# Shaping an antibody against a DUF4237 domain

An arginine on a strand of the target, a DUF4237 domain-containing protein from Eubacteriales, brings a long, positively charged side chain to the site studied here. The binder is an antibody Fv, with chains VH and VL. All structures and effects on binding described here are inferred by computation, not observed in experiments.

Target sequence: MIDDVAAFENTAAQNAVEINLPEDALIVRDTKYLDESGHVDYPKYAPDNGFVAGTKHIETLDVGALIDRYGGPGGDFTAPKGTPYKMRSLPYYKNQNVYHVYRVIKPIENVEAGRIAPAFGERGGGIQYRLPTNIKELIENGYLEEVIK

Starting binder: VH: DVQLQESGPSLVKPSQTLSLTCSVTGDSITSDAWSWIRKFPGNRLEYMGYVDDDGDAGYNPSLKSRISITRDTSKNQYYLDLNSVTTEDTATYYCANFELDYWGQGTLVTVSA VL: DIVLTQSPATLSVTPGNSVSLSCRASQSVSIFLHWYQQKSHESPRLLIKFATQSVSGIPSRFSGSGSGTDFTLSINSVETEDFGMYFCQQTYTEIGTFGGGTKLEIK

A model of the two together, with the target as the first chain:
Amino acid sequence: MIDDVAAFENTAAQNAVEINLPEDALIVRDTKYLDESGHVDYPKYAPDNGFVAGTKHIETLDVGALIDRYGGPGGDFTAPKGTPYKMRSLPYYKNQNVYHVYRVIKPIENVEAGRIAPAFGERGGGIQYRLPTNIKELIENGYLEEVIK
Amino acid sequence: DVQLQESGPSLVKPSQTLSLTCSVTGDSITSDAWSWIRKFPGNRLEYMGYVDDDGDAGYNPSLKSRISITRDTSKNQYYLDLNSVTTEDTATYYCANFELDYWGQGTLVTVSA
Amino acid sequence: DIVLTQSPATLSVTPGNSVSLSCRASQSVSIFLHWYQQKSHESPRLLIKFATQSVSGIPSRFSGSGSGTDFTLSINSVETEDFGMYFCQQTYTEIGTFGGGTKLEIK
Repeated sequence: MIDDVAAFENTAAQNAVEINLPEDALIVRDTKYLDESGHVDYPKYAPDNGFVAGTKHIETLDVGALIDRYGGPGGDFTAPKGTPYKMRSLPYYKNQNVYHVYRVIKPIENVEAGRIAPAFGERGGGIQYRLPTNIKELIENGYLEEVIK
Repeated sequence: DVQLQESGPSLVKPSQTLSLTCSVTGDSITSDAWSWIRKFPGNRLEYMGYVDDDGDAGYNPSLKSRISITRDTSKNQYYLDLNSVTTEDTATYYCANFELDYWGQGTLVTVSA
Repeated sequence: DIVLTQSPATLSVTPGNSVSLSCRASQSVSIFLHWYQQKSHESPRLLIKFATQSVSGIPSRFSGSGSGTDFTLSINSVETEDFGMYFCQQTYTEIGTFGGGTKLEIK
């Protein structure tokens, strides 16, 4: 749910009609989701990192699991591969240029898992995994590999 | 507080389209996603699909070419259309909310020549 | 496709005794497994959600355990009103699937 891709300073941009934005830009669907500093107000709109109360738990992702993400490698939120975009409760327009699929190649312990709550005008209902560290570090340390398509 | 009620024909001929309506009371259909489930003779349950709060649908892949789930927010109803039925589509059809904690009473649909 | 295998298919029990019903998934569904009861001529009724969580209005003799691939519904001191069909359902995938059911009947 929480995304740290390079959309943080895009506070004046309101919609996808703004030309000149990078292909990987994350554009919020409604500027009301931004705080006074222009960042997504996750504490207000998606408390507890967007987990449905009572469903958050710790689990291990086993070798061979496939997870995906709409966001950069500096983030740690993922979902089971193929989770519909609307079920992720993300505040942004869908941007396929930041869509990535990963395979677990060494067991990842201490993963927070749970049901995604409604947020940002989306129903949620998917499952999210909050990894114990970001994607980049997990790839560098041999826990994840990116799947080409 | 939420109540669901299925309605539609109890008998459909092979190759026809089975069309069912679910009427929802006690809540707006725009506040949740809504499911269709069926139970075959022999007590096997099958999740058929859902329509979400924006009117988008998700379908069981085994039915994808034949199924349509739609809604009418002004009537607070959602619908199942299943094309090209065969006798193997004979089942009790249930509507339910997405979380499956509210169910309709079910309606038996027999597909017979 | 995630297949849920319930066993036994039929379980005969004398009221007052305790039973356990099994649901096994063909791959991990984490905690996203739910249990339903369906009595004759009734709609299914949610008993346990997210593998272990109680549901309001359900007698405390029903409890769930397990995660991943192996799940159990336990009924402590079965009552005559408990006879009927029991189904597990996974919601790990967008389109959830049901197990084949266990019939609980009087011995």

Numbering runs sequentially along each chain. Binder residues carry VH or VL, and the others belong to the target. Each variant is compared with the parent sequence, the best design up to that point.

## 1. What does VH D53E/VL F32Y do in CDR-H2 and CDR-L1?

The modelled interface improves. VH Asp53 only rests against Arg123, whereas the longer glutamate also forms a salt bridge with it. VL Tyr32 keeps the phenylalanine's packing against Gly114, Arg115 and Ile127, gives up His57, and hydrogen-bonds to the Gly114 backbone. Nearby, VH Tyr50 now meets Met87 and VL Phe50 meets Arg115. Either mutation could account for the gain, and both enter the parent sequence.

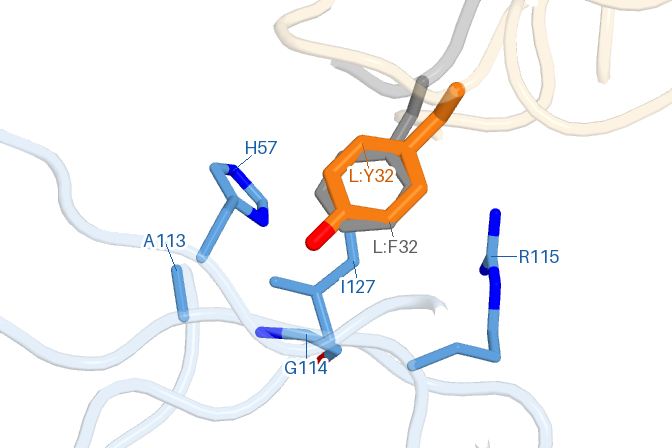
VL F32Y beside His57, Gly114, Arg115 and Ile127, with the old side chain gray, the new one orange and target residues blue. Throughout, dashed lines are the polar contacts of just the one model drawn; the description keeps to bonds found in a majority of the models.

## 2. How does VL F50S fare in CDR-L2?

The modelled interface deteriorates sharply. In the parent sequence, VL Phe50 lies against Thr55 and Arg115, and an aromatic face is a good partner for arginine's flat, charged end. Serine offers no such surface, which may be why the variant cannot be placed reliably on the target. Phenylalanine stays.

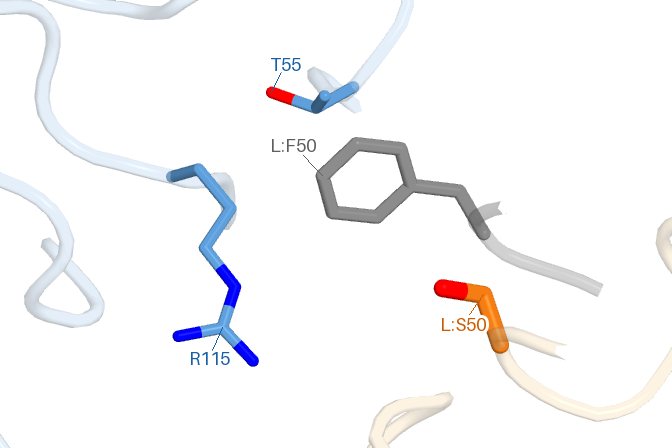
VL F50S with target Thr55 and Arg115.

## 3. What follows from VH D54E in CDR-H2?

A large deterioration follows, and the modelled binding position becomes uncertain. VH Asp54 packs against Lys86 and forms a salt bridge with it, while sitting close to the negatively charged Glu122. An extra methylene could push the carboxylate past the lysine or toward the like charge. Aspartate is kept.

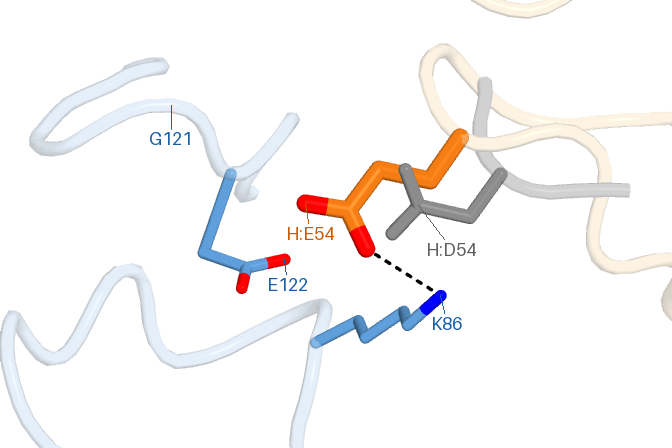
VL and VH's partner residues Lys86, Gly121 and Glu122 around the mutation VH D54E.

## 4. What happens with VL F50Q in CDR-L2?

Here the modelled interface deteriorates badly, with no dependable arrangement of the complex. Glutamine is longer than serine and can form hydrogen bonds, but it is flexible and polar. It probably cannot replace the broad ring that VL Phe50 lays against Thr55 and Arg115. The parent sequence stands.

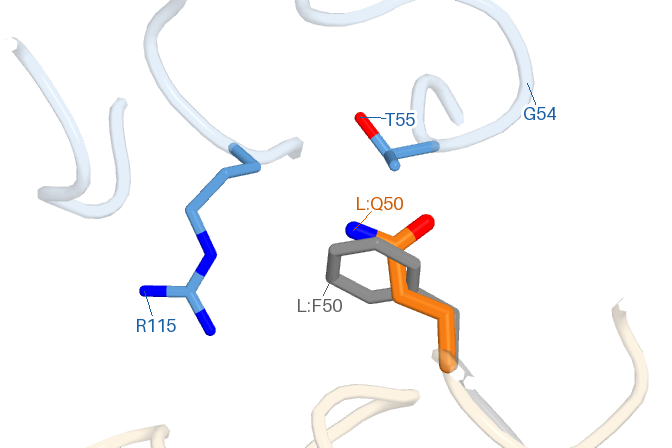
VL F50Q near Gly54, Thr55 and Arg115, with the variant laid onto the earlier design's pose.

## 5. What is the effect of VL S30H in CDR-L1?

It causes a severe deterioration of the modelled interface. VL Ser30 hydrogen-bonds to His57 and Glu59, both on a target strand. Histidine can also donate and accept hydrogen bonds, but its ring may be too bulky for this spacing. The variant's placement is too uncertain to check that idea, and serine remains.

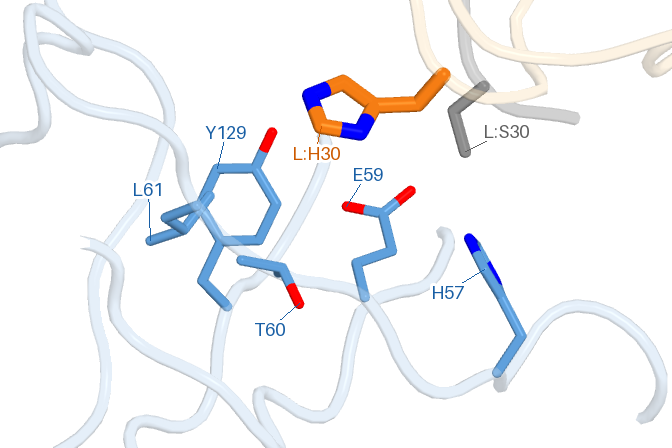
VL S30H among target residues including His57, Glu59 and Tyr129.

## 6. How does VL F50W compare in CDR-L2?

The modelled interface again deteriorates greatly, leaving the binder without a trustworthy position. Tryptophan is aromatic, so a ring alone is not enough beside Thr55 and Arg115. Taken with serine and glutamine, this suggests that the spot needs phenylalanine's size and shape as well as its chemistry. The mutation is dropped.

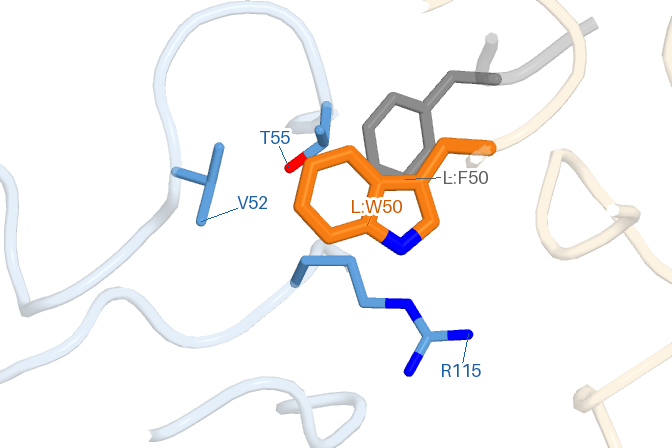
VL F50W with target Val52, Thr55 and Arg115.

## 7. What does VH F98Q/VL Y92V do in CDR-H3 and CDR-L3?

The modelled interface deteriorates. VH Phe98 makes a nonpolar contact with Met87, while glutamine merely grazes Arg123. VL Val92 still meets Ile127 but lacks the tyrosine's hydrogen bond to Tyr129. VH Tyr50 also leaves Met87, and VH Glu99 loses its salt bridge with Arg123. Uncovering the methionine is a plausible cost, though the two mutations cannot be judged separately. Neither is kept.

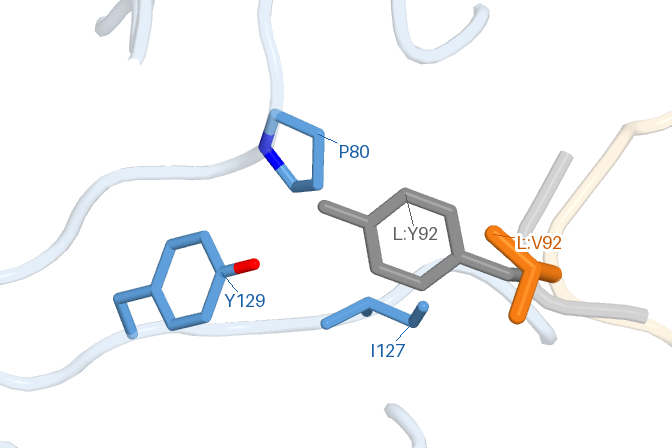
VL Y92V near Pro80, Ile127 and Tyr129.

## 8. What comes of VH E53S in CDR-H2?

The modelled interface improves. VH Glu53 packs against Arg123 and pairs with its charge, whereas serine only brushes Gly121, so the direct contacts do not explain the gain. One possibility is that this loop, which also carries VH Asp52, Asp54 and Asp56, benefits from less crowded negative charge. A salt bridge need not be a net advantage. Serine joins the parent sequence.

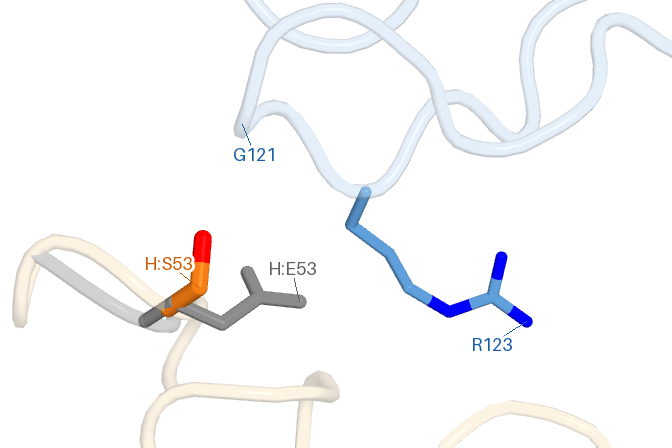
VH E53S beside target Gly121 and Arg123.

## 9. How does VL Y32F/E94M fare in CDR-L1 and CDR-L3?

The modelled interface deteriorates markedly, although local packing changes little. VL Phe32 covers Gly114, Arg115 and Ile127 as tyrosine does, and adds His57. VL Met94 meets Pro84 and Met87, just as glutamate does. The visible loss lies elsewhere, in the salt bridge between VH Asp52 and Lys86. Removing the hydroxyl, the charge or both could be responsible. The parent sequence is unchanged.

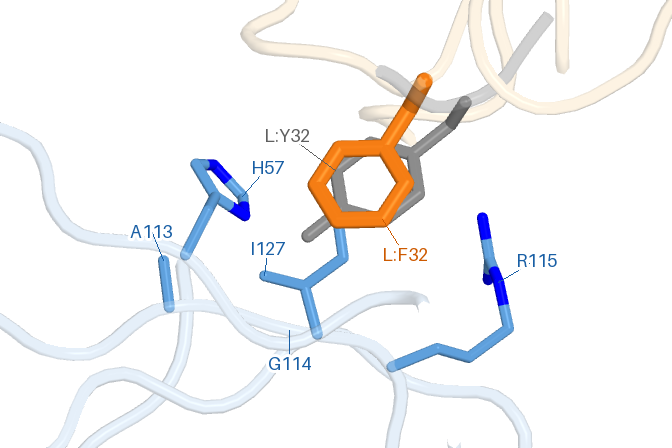
VL Y32F with target His57, Ala113, Gly114, Arg115 and Ile127.

## 10. What happens with VL T91Q in CDR-L3?

There is a steep deterioration in the modelled interface, and no reliable binding position emerges. VL Thr91 hydrogen-bonds to Arg115 through both its backbone and its side chain. That arrangement likely depends on a short side chain holding its hydroxyl near the main chain, whereas glutamine's polar group lies much farther out. Threonine is retained.

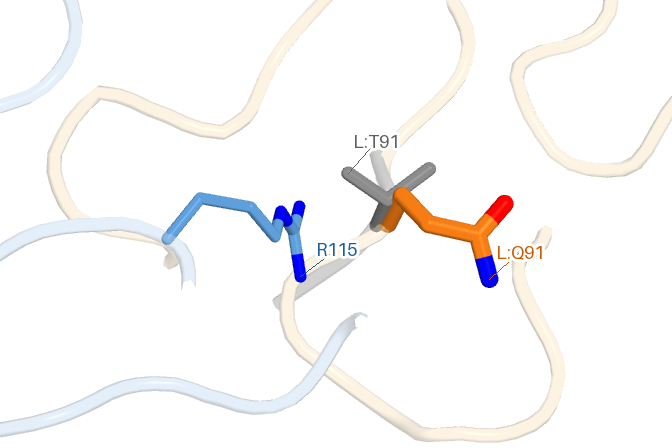
VL T91Q next to target Arg115.

## 11. What does VH E99R do in CDR-H3?

It makes the modelled interface deteriorate heavily. VH Glu99 lies along Arg123 and forms a salt bridge with it, while the new arginine finds no lasting contact with the target. VH Asp32 also loses its salt bridge to Arg123, and new packing from VH Asp52 against that residue does not compensate. Repulsion between the arginines is the likely cause. Glutamate stays.

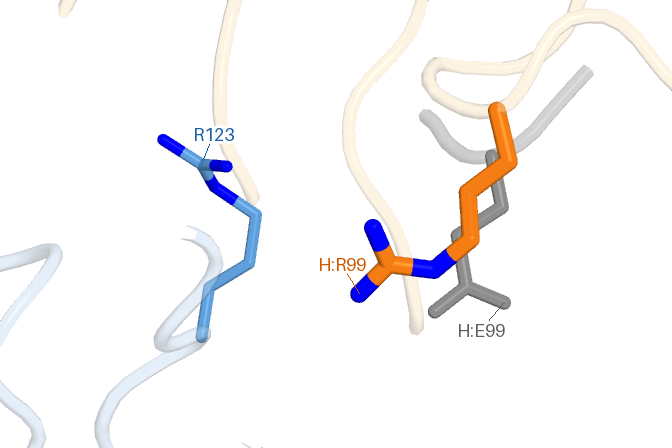
VH E99R with target Arg123.

## 12. What is the effect of VL I31L in CDR-L1?

The modelled interface deteriorates by a wide margin. Both isomers sit against Thr55 and His57, so the contacts offer no explanation. Isoleucine branches closer to the backbone, which might matter for the fit or for the loop's shape. It remains in the parent sequence.

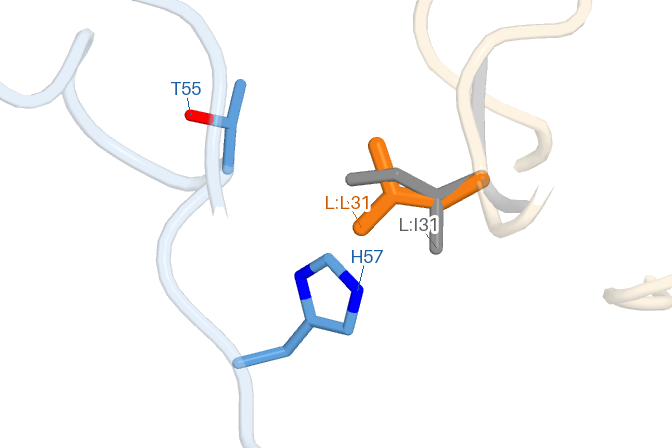
VL I31L beside target Thr55 and His57.

## 13. What follows from VL F50D/E94F in CDR-L2 and CDR-L3?

A large deterioration of the modelled interface follows, and the binder shifts. VL Asp50 trades the ring's packing against Thr55 and Arg115 for a salt bridge to Arg115. VL position 94 moves from Pro84 and Met87 to Lys81 and Gly82.

VH gains contacts too: VH Thr30 with Lys86, VH Ala33 with Pro84, and VH Tyr50 with the Gly82 backbone. However, VH Tyr50 leaves Met87, VH Asp52 loses its salt bridge to Lys86, and VH Asp54 stops packing there. The new contacts apparently do not repay these losses. Neither mutation can be blamed alone, and both are discarded.

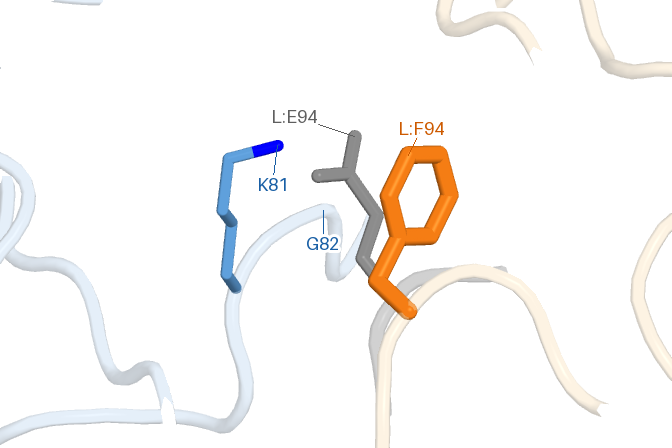
VL E94F near Lys81 and Gly82, with the old binder laid onto the new pose.

## 14. How does VL Y92T fare in CDR-L3?

The modelled interface improves. In the current parent sequence, VL Tyr92 packs against Ile127 but no longer hydrogen-bonds to Tyr129. Threonine keeps that packing with a smaller side chain, so the contacts leave the gain unexplained, though the ring seems dispensable. The similarly shaped valine appears only alongside VH F98Q, so it cannot tell us whether threonine's hydroxyl matters. The mutation is kept.

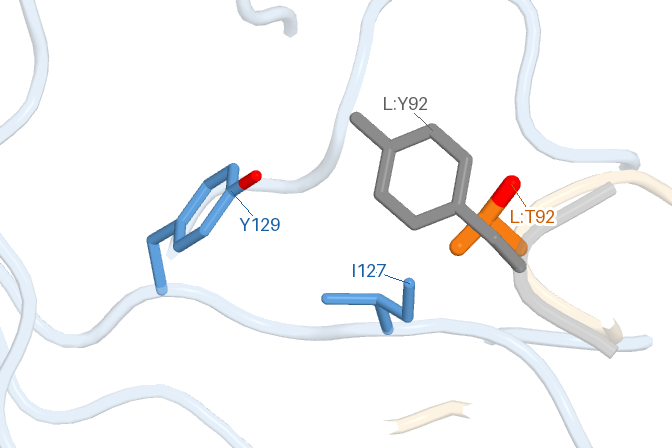
VL Y92T with target Ile127 and Tyr129.

## The resulting design

The best design carries VH D53S/VL F32Y/VL Y92T. Its modelled interface is greatly improved over the start and is predicted with confidence.

Final binder: VH: DVQLQESGPSLVKPSQTLSLTCSVTGDSITSDAWSWIRKFPGNRLEYMGYVDSDGDAGYNPSLKSRISITRDTSKNQYYLDLNSVTTEDTATYYCANFELDYWGQGTLVTVSA VL: DIVLTQSPATLSVTPGNSVSLSCRASQSVSIYLHWYQQKSHESPRLLIKFATQSVSGIPSRFSGSGSGTDFTLSINSVETEDFGMYFCQQTTTEIGTFGGGTKLEIK

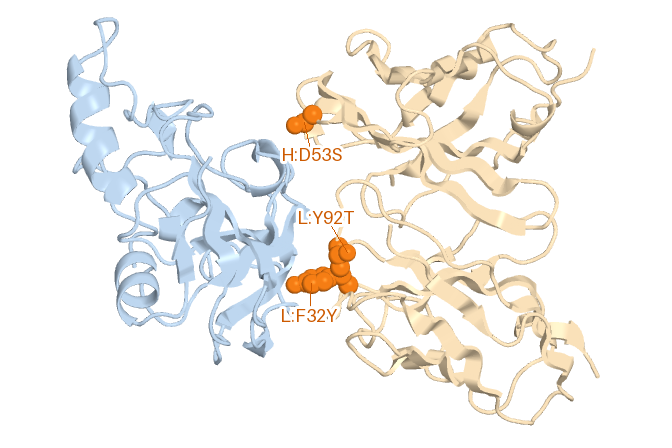
The whole final complex, with the target pale blue, the binder pale orange and side chains that differ from the start as orange spheres.

## What this target asks of a binder

Around Arg115, the predictions favor phenylalanine at VL 50 and a short hydrogen-bonding threonine at VL 91. Tyrosine at VL 32 also reaches the Gly114 backbone, though its contribution is never isolated. Nearby, they favor small, polar serine at VL 30 for His57 and Glu59, isoleucine at VL 31 for Thr55 and His57, and compact threonine at VL 92 for Ile127.

They also favor well-placed acids: VH Asp52, Asp54 and Asp56 for Lys86, and VH Asp32 and Glu99 for Arg123, with neutral serine at VH 53. VH Tyr50, VH Phe98 and VL Glu94 cover Met87, although none is tested alone.

The predictions argue against a positive charge facing Arg123, longer side chains at VH 54, VL 30 or VL 91, and the replacements tried for VL Phe50. Even swaps as conservative as aspartate to glutamate or isoleucine to leucine can carry a large predicted cost here.